# Substitutions in a minibinder against ribosomal RNA large subunit methyltransferase H

The starting design is a 90-residue helical minibinder that sits against ribosomal RNA large subunit methyltransferase H from Verrucomicrobiota. All structures and substitution effects here are computed predictions rather than measurements.

Target: MATKIIAVGKMKCAELKSLCAEYAKRLSRYGGVEVAEVRDAGAEAEADAILAKLANFKGRVYAMSEEGILMGSREFSRALEADLQRGGSAFAIGGPYGLSDRVRARADVVMSMSPMTFTHEFARAVLLEQIYRAKTISANAGYHH

Starting design: SVRGLLRYFIEEAERAKRRNPDASREDRARFLIYYMMMVADPELSPFELTPEEQRLAEEALEYLLRLFGFSREEFDRLYEEEAKERKAGR

In silico complex, binder last:
Amino acid sequence: MATKIIAVGKMKCAELKSLCAEYAKRLSRYGGVEVAEVRDAGAEAEADAILAKLANFKGRVYAMSEEGILMGSREFSRALEADLQRGGSAFAIGGPYGLSDRVRARADVVMSMSPMTFTHEFARAVLLEQIYRAKTISANAGYHH
Amino acid sequence: SVRGLLRYFIEEAERAKRRNPDASREDRARFLIYYMMMVADPELSPFELTPEEQRLAEEALEYLLRLFGFSREEFDRLYEEEAKERKAGR
Repeated sequence: MATKIIAVGKMKCAELKSLCAEYAKRLSRYGGVEVAEVRDAGAEAEADAILAKLANFKGRVYAMSEEGILMGSREFSRALEADLQRGGSAFAIGGPYGLSDRVRARADVVMSMSPMTFTHEFARAVLLEQIYRAKTISANAGYHH
Repeated sequence: SVRGLLRYFIEEAERAKRRNPDASREDRARFLIYYMMMVADPELSPFELTPEEQRLAEEALEYLLRLFGFSREEFDRLYEEEAKERKAGR
């Protein structure tokens, strides 16, 4: 898999679940995406589960936080392309109370999609759309692949 | 359903405005751009909307614009620039 997402909690909203499934289907032509869900069980238990799923991951790790850096679409596209040559990309998305400091410390980048606060389900959908956009930009710009 | 998704975006926008009353104009525009790309833009959205669903998506857009303080003309200009790259070379 080119991309891994580790997200706290289940998708309860059927409309957002469908939207996420459509992006995952579209991403299949760009190396695919794996979404792993961890239990919504408080920040430390969530951190333990997230870090366990990253234990053997060799690529670049992004922690999603509204306080993280914002990337433009071209910058993000270039980052994901570079990550492919180093083991791919993994994104951690926290539950309602965000990610622990332990997860942020493990990450190579603390990244934001917006300083506006989104629910964790909506944030997952936005992340998938943003990854899809970055992959299409790379494909459109780069006959290098 | 598309109706449920439109309601979700409206509720999310209302919640975001309450929680982030000082959000910048750029951040508000970013939310509207996500709405267009994920739902309402027929070239970029993963959904194929029926004519009625497209009408509802336009009504939702008008509401979201009022909520965030954008004119349609202003937003169309901002969105056209953002969408250009994704539509080029499709």

Binder helices 1 and 2 cover the target loop from M113 to T119 and surround target F122. Binder M38, P46 and F47 gather around target L19, while helix 4 reaches target R74, R133 and N140. Each variant is compared with the baseline, meaning the best design so far.

1. With M38I+G89N, the complex is predicted to form less readily. Binder M38, on helix 2, reaches target L19, Y23, A125, V126 and E129, whereas the shorter, branched isoleucine keeps only L19. Binder position 89 grazes target N140 either way, so lost packing at 38 is the likelier cause.

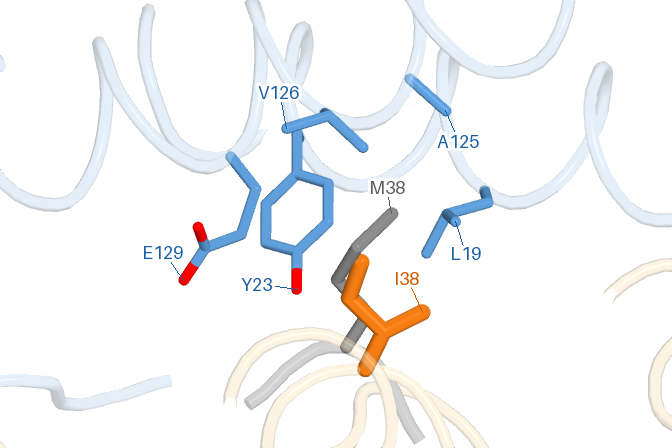
M38I with target L19, Y23, A125, V126 and E129, showing the old side chain in gray, the new one in orange and target residues in blue. These views use one predicted model apiece and draw its polar contacts as dashes; the text goes by what most predictions agree on, which may be fewer bonds.

2. Predicted affinity after Y34F+E85D is maintained, and the baseline stays. Removing the hydroxyl at binder position 34 costs a hydrogen bond to the target M113 backbone, but the ring still lies against target F118, V126 and Q130. Binder D85 keeps the salt bridge to target R74. The hydroxyl looks dispensable.

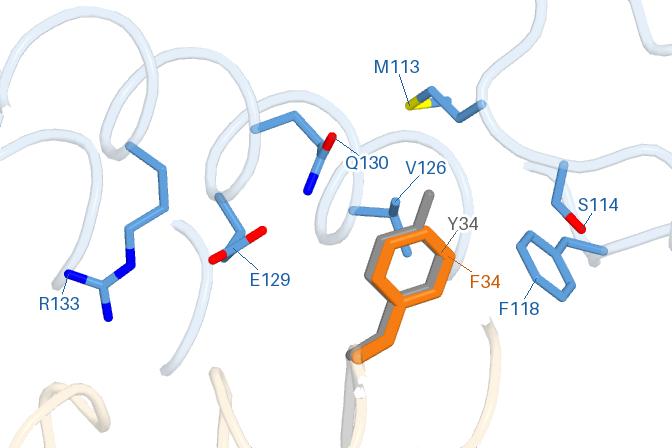
Y34F with target M113, F118, V126 and Q130.

3. The takeaway for M37N+M38H is that modelled binding deteriorates sharply. No reliable pose emerges, so the new contacts cannot be read. Binder M37 only skims the target in the baseline, which suggests that putting polar histidine into the largely hydrophobic site of binder M38 does more of the damage.

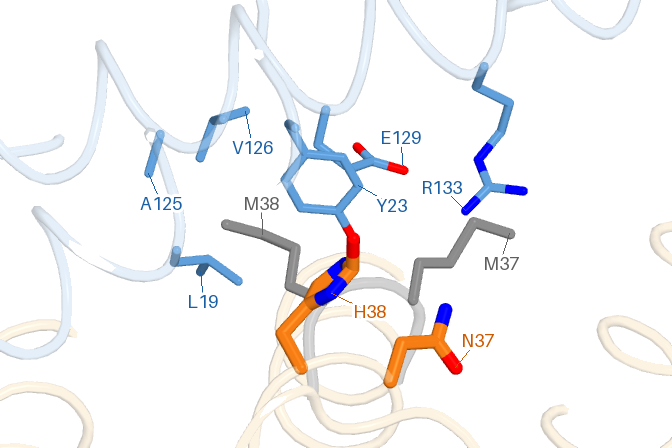
M38H and M37N with target L19, Y23, V126, E129 and R133.

4. A16M+F31D is expected to impair binding severely. On helix 2, binder F31 contacts target F118 and F122; aspartate lies by target M116 and F118 and loses F122. On helix 1, position 16 trades target M116 for T117. Burying a carboxylate among nonpolar side chains is a plausible penalty, though the substitutions are not separated.

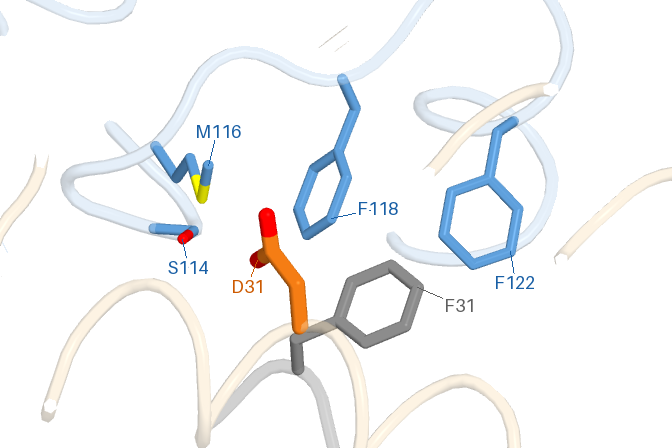
F31D with target M116, F118 and F122.

5. F9Y+R19K makes for a weaker predicted binder. On helix 1, Y9 still meets target F122, while K19 keeps little of the arginine's contact with target T117. The cost could come from that reduced contact or from desolvating the new hydroxyl.

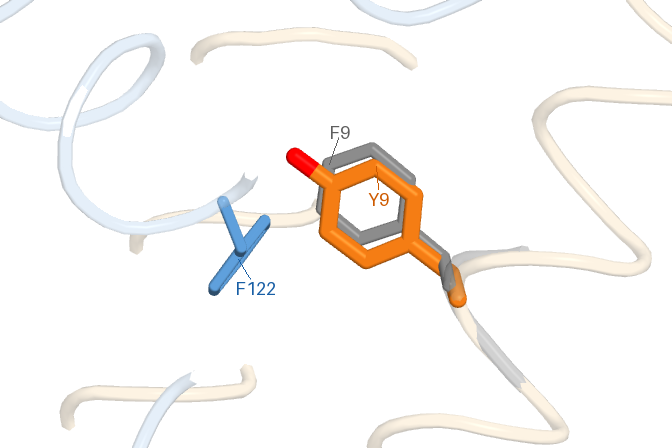
F9Y with target F122.

6. With R86V, the complex is predicted to form more readily, and this becomes the baseline. Binder R86, on helix 4, hydrogen-bonds to target S73 but holds its positive charge near target R133. Valine gives up that bond and nestles against target R133, T136 and I137. Relief of charge repulsion probably helps, and the backbones of binder M37 and L44 also gain hydrogen bonds to target Y23 and R26, respectively.

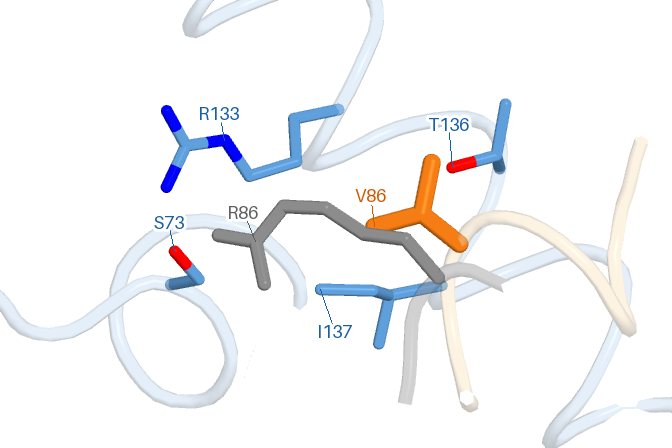
R86V with target S73, R133, T136 and I137.

7. Predicted affinity after F9I+F31M decreases greatly. Both binder phenylalanines touch target F122 in the baseline. Afterwards I9 has no stable partner, M31 retains only target M116, and the binder shifts position. Both replacements are hydrophobic, so the size and flat shape of the rings seem to matter at one or both sites.

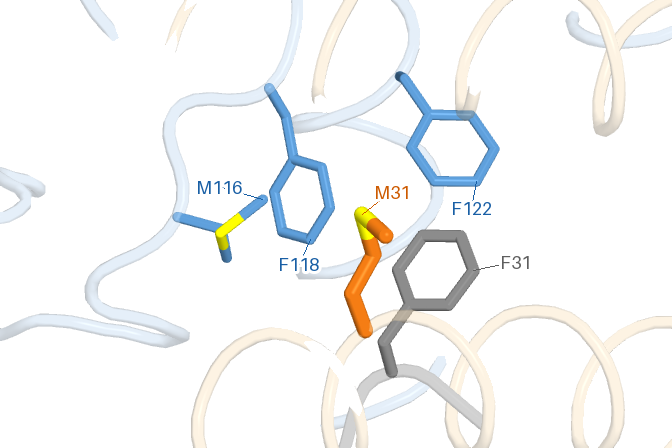
F31M with target M116, F118 and F122.

8. For R7E, modelled binding holds steady, and the substitution is not kept. Neither side chain at this helix 1 position has a lasting contact with the target, which likely explains why a charge reversal is tolerated.

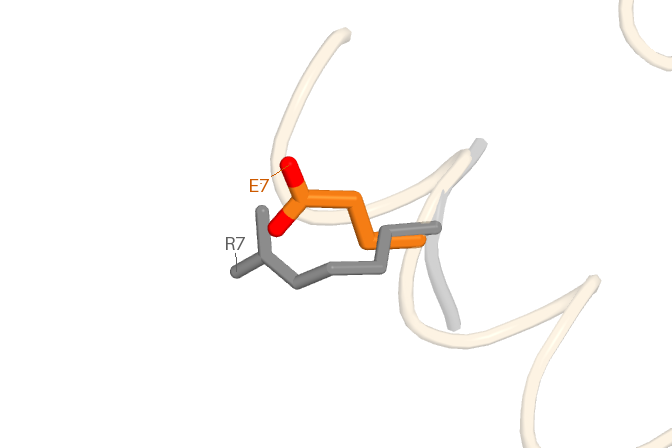
R7E, with no target residue near enough to be drawn.

9. E12S+E81D is expected to make little difference to binding, leaving the baseline as it is. Binder E12 hydrogen-bonds to target T119 and leans on target F122; the short serine does neither. Binder position 81 has no persistent contact before or after. The E12 contacts apparently add little net benefit, perhaps because glutamate must shed water to make them.

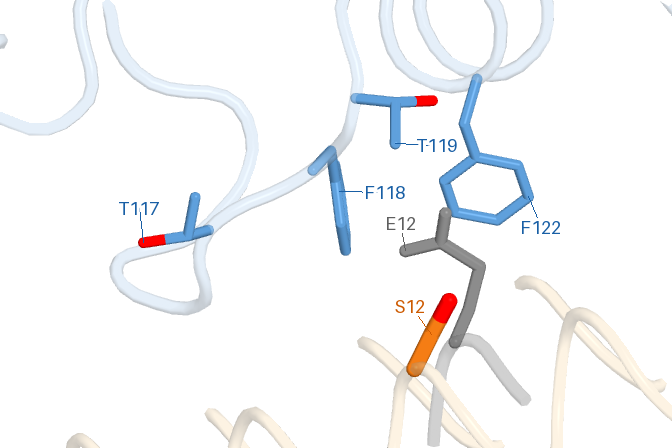
E12S with target T117, F118, T119 and F122.

10. Y34R+P42E weakens the binder's predicted grip. Binder R34 forms a salt bridge with target E129 but abandons the tyrosine's contacts with target M113, F118, V126 and Q130. Binder loop position 42 engages nothing steadily in either form, so the likely lesson is that a salt bridge does not repay the lost nonpolar contact.

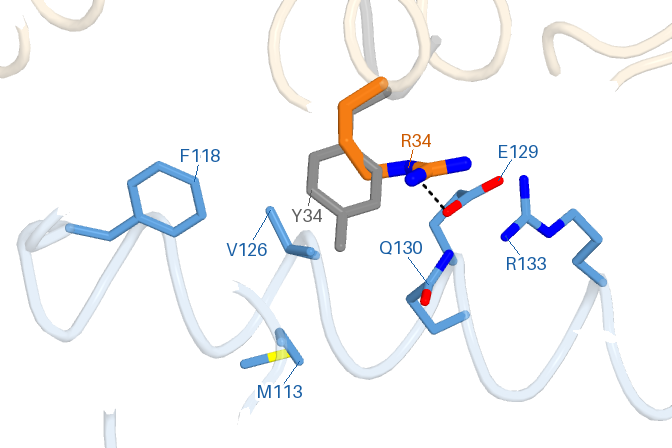
Y34R with target M113, F118, V126, E129 and Q130.

11. With N20H+E85D, the complex is predicted to form more readily, and both are carried forward. In the loop after helix 1, binder H20 preserves the contact with target M116 and the hydrogen bond to the target T117 backbone, adding one to the T117 side chain. Binder D85 stays paired with target R74 and exchanges contact with target I137 for a hydrogen bond to N140. Either new bond could contribute.

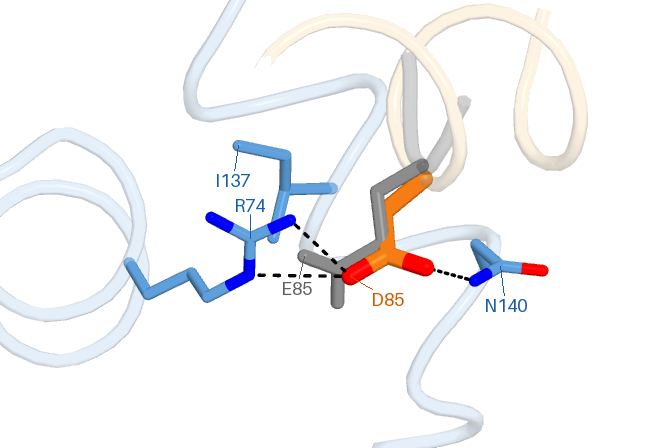
E85D with target R74, I137 and N140.

12. Predicted affinity after Y8V+A23L increases, and the pair joins the baseline. Binder Y8 rests only on target C13 at this stage, whereas valine fits against target L16 and F122. Binder loop residue L23 offers target M116 a larger nonpolar side chain than alanine does, and binder E12 gains contact with target F118. Better hydrophobic fit is a reasonable explanation, with the credit unresolved.

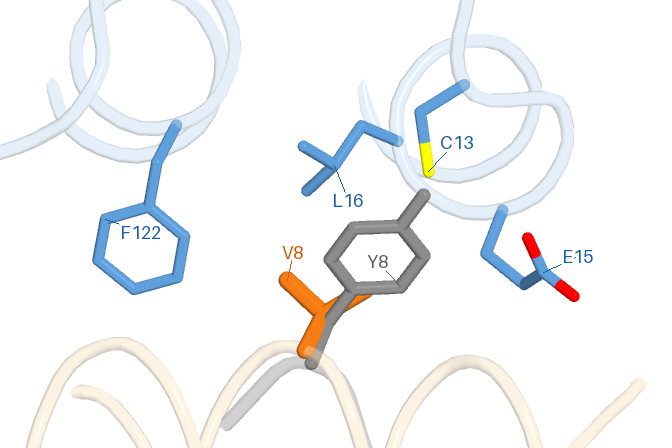
Y8V with target C13, E15, L16 and F122.

13. The takeaway for H20F+L23Q is that modelled binding deteriorates. Binder F20 touches target M116 and T117 but loses the histidine's hydrogen bonds, while Q23 puts a polar amide beside target M116. A ring that cannot hydrogen-bond may sit poorly against this loop, or the leucine's nonpolar surface may be missed.

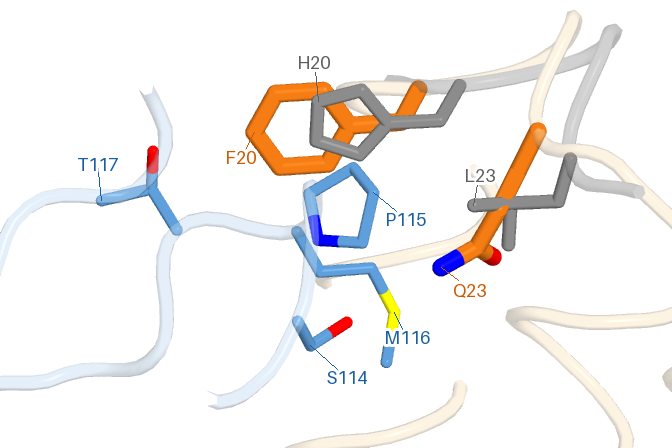
H20F and L23Q with target S114, P115, M116 and T117.

14. F47M+V86Q is expected to leave binding much the same, and neither is kept. Binder loop residue F47 covers target S18, L19 and E22, while methionine only brushes L19. Binder Q86 stays against target R133 and hydrogen-bonds to target T136 and, through its backbone, N140. Position 86 seems to accept a neutral polar residue, although a gain there could mask a loss at 47.

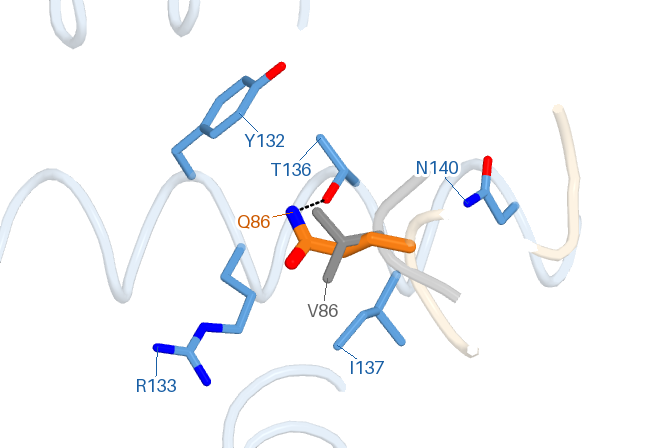
V86Q with target R133, T136, I137 and N140.

15. P42E+D85E makes the binder neither stronger nor weaker in prediction, so the baseline stands. Binder position 42 still has no regular partner. E85 keeps the salt bridge to target R74 and swaps the hydrogen bond with target N140 for contact with I137. Either acid appears to serve, and the tolerance of P42E points further toward Y34R as the problem in variant 10.

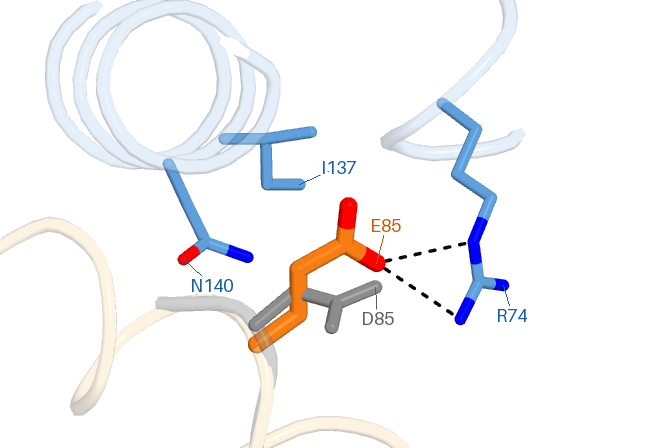
D85E with target R74, I137 and N140.

16. With H20N+Y34L, the complex is predicted to form about as readily, and the pair is not adopted. Binder N20 makes no sustained contact here, and L34 touches only target V126. The contacts do not explain why so much can be lost without penalty, but the result argues against either the histidine's bonds or a ring at 34 being essential.

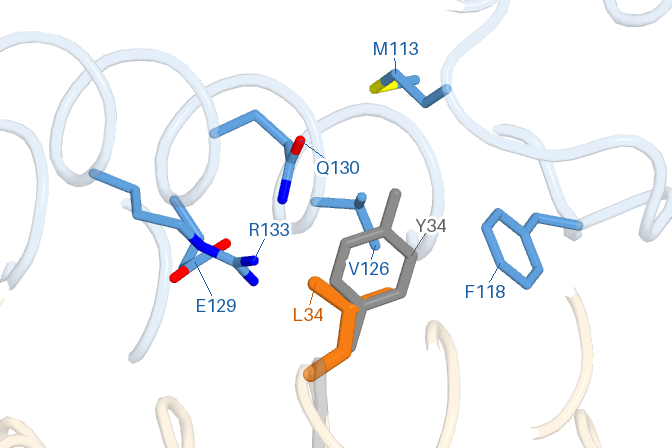
Y34L with target M113, F118, V126 and Q130.

17. Predicted affinity after M37Y+A88N is maintained, with no change of baseline. Binder Y37 reproduces the methionine's contacts with target E129 and R133, and its backbone still hydrogen-bonds to target Y23. Binder N88 loses the alanine's contact with target N140. The larger ring seems to find nothing extra to hold.

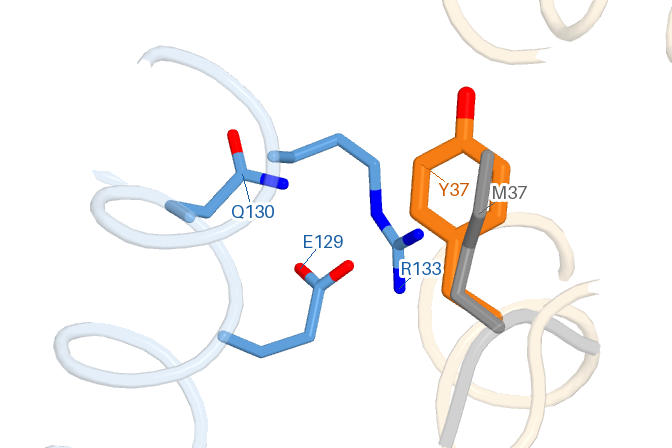
M37Y with target E129, Q130 and R133.

18. For R90Q, modelled binding holds steady, and arginine stays. This last binder residue makes only glancing contact with target R29, Y30, Y132 and T136, and glutamine does likewise with R29 and T136. The terminus is probably too loosely engaged for its charge to matter.

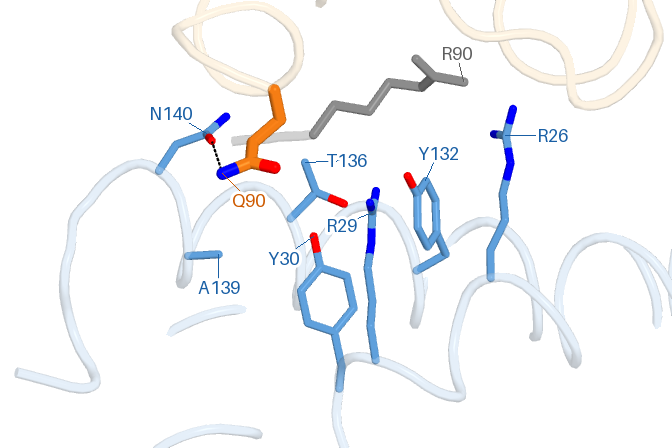
R90Q with target R29, Y30, Y132 and T136.

19. F31I+V86L makes for a weaker predicted binder. Binder I31 retains target M116 and F118 but no longer reaches F122, which binder V8 also loses. Binder L86 keeps the valine's partners and adds target T136 and a backbone hydrogen bond to target N140. Poorer coverage of F122 is the likelier cause, consistent with variants 4 and 7.

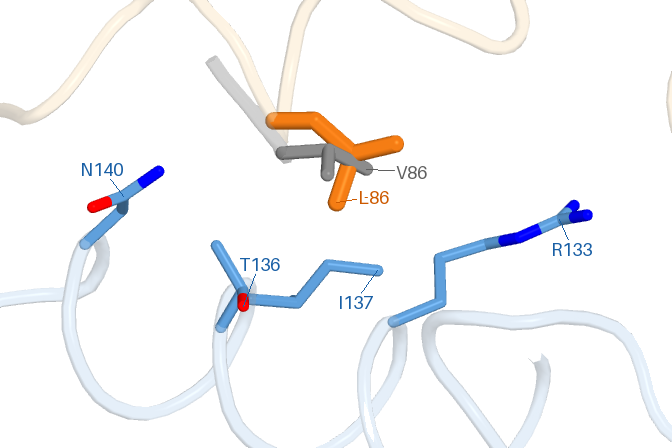
V86L with target R133, T136, I137 and N140.

The best design overall is variant 12, carrying Y8V+N20H+A23L+E85D+R86V. It is predicted to bind far better than the start, with a confidently modelled interface.

Final design: SVRGLLRVFIEEAERAKRRHPDLSREDRARFLIYYMMMVADPELSPFELTPEEQRLAEEALEYLLRLFGFSREEFDRLYEEEAKDVKAGR

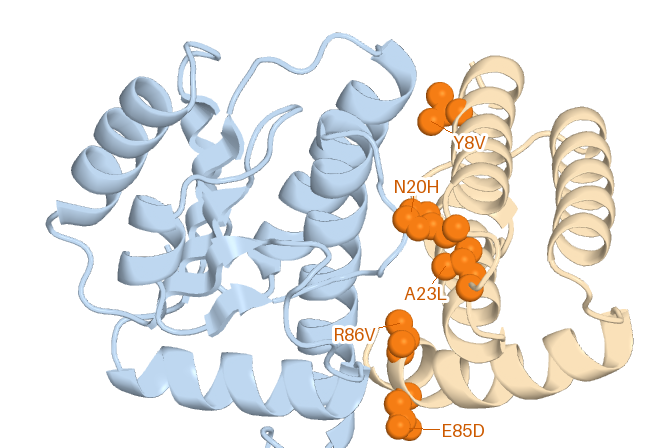
The final complex, with the target in pale blue, the binder in pale orange and side chains that differ from the start as orange spheres.

For this target, the predictions favor a hydrophobic center: binder F9 and F31 against target F122, and a long, flexible M38 among target L19, Y23 and A125. Every variant that replaces one of these fares worse, although each also carries a second substitution. Binder position 34 accepts tyrosine, phenylalanine or leucine near target V126.

Around that center, they favor binder V8 by target L16 together with L23 by target M116, and histidine at 20 by target T117, with asparagine also tolerated. Helix 4 does best with an uncharged residue at 86 beside target R133, and either acid at 85 pairs with target R74. Binder positions 7, 12, 42, 81 and 90 look permissive for the substitutions tried. The predictions argue against charged residues at 31 or 34, isoleucine or histidine at 38, removing the rings at 9 and 31, and a positive charge at 86.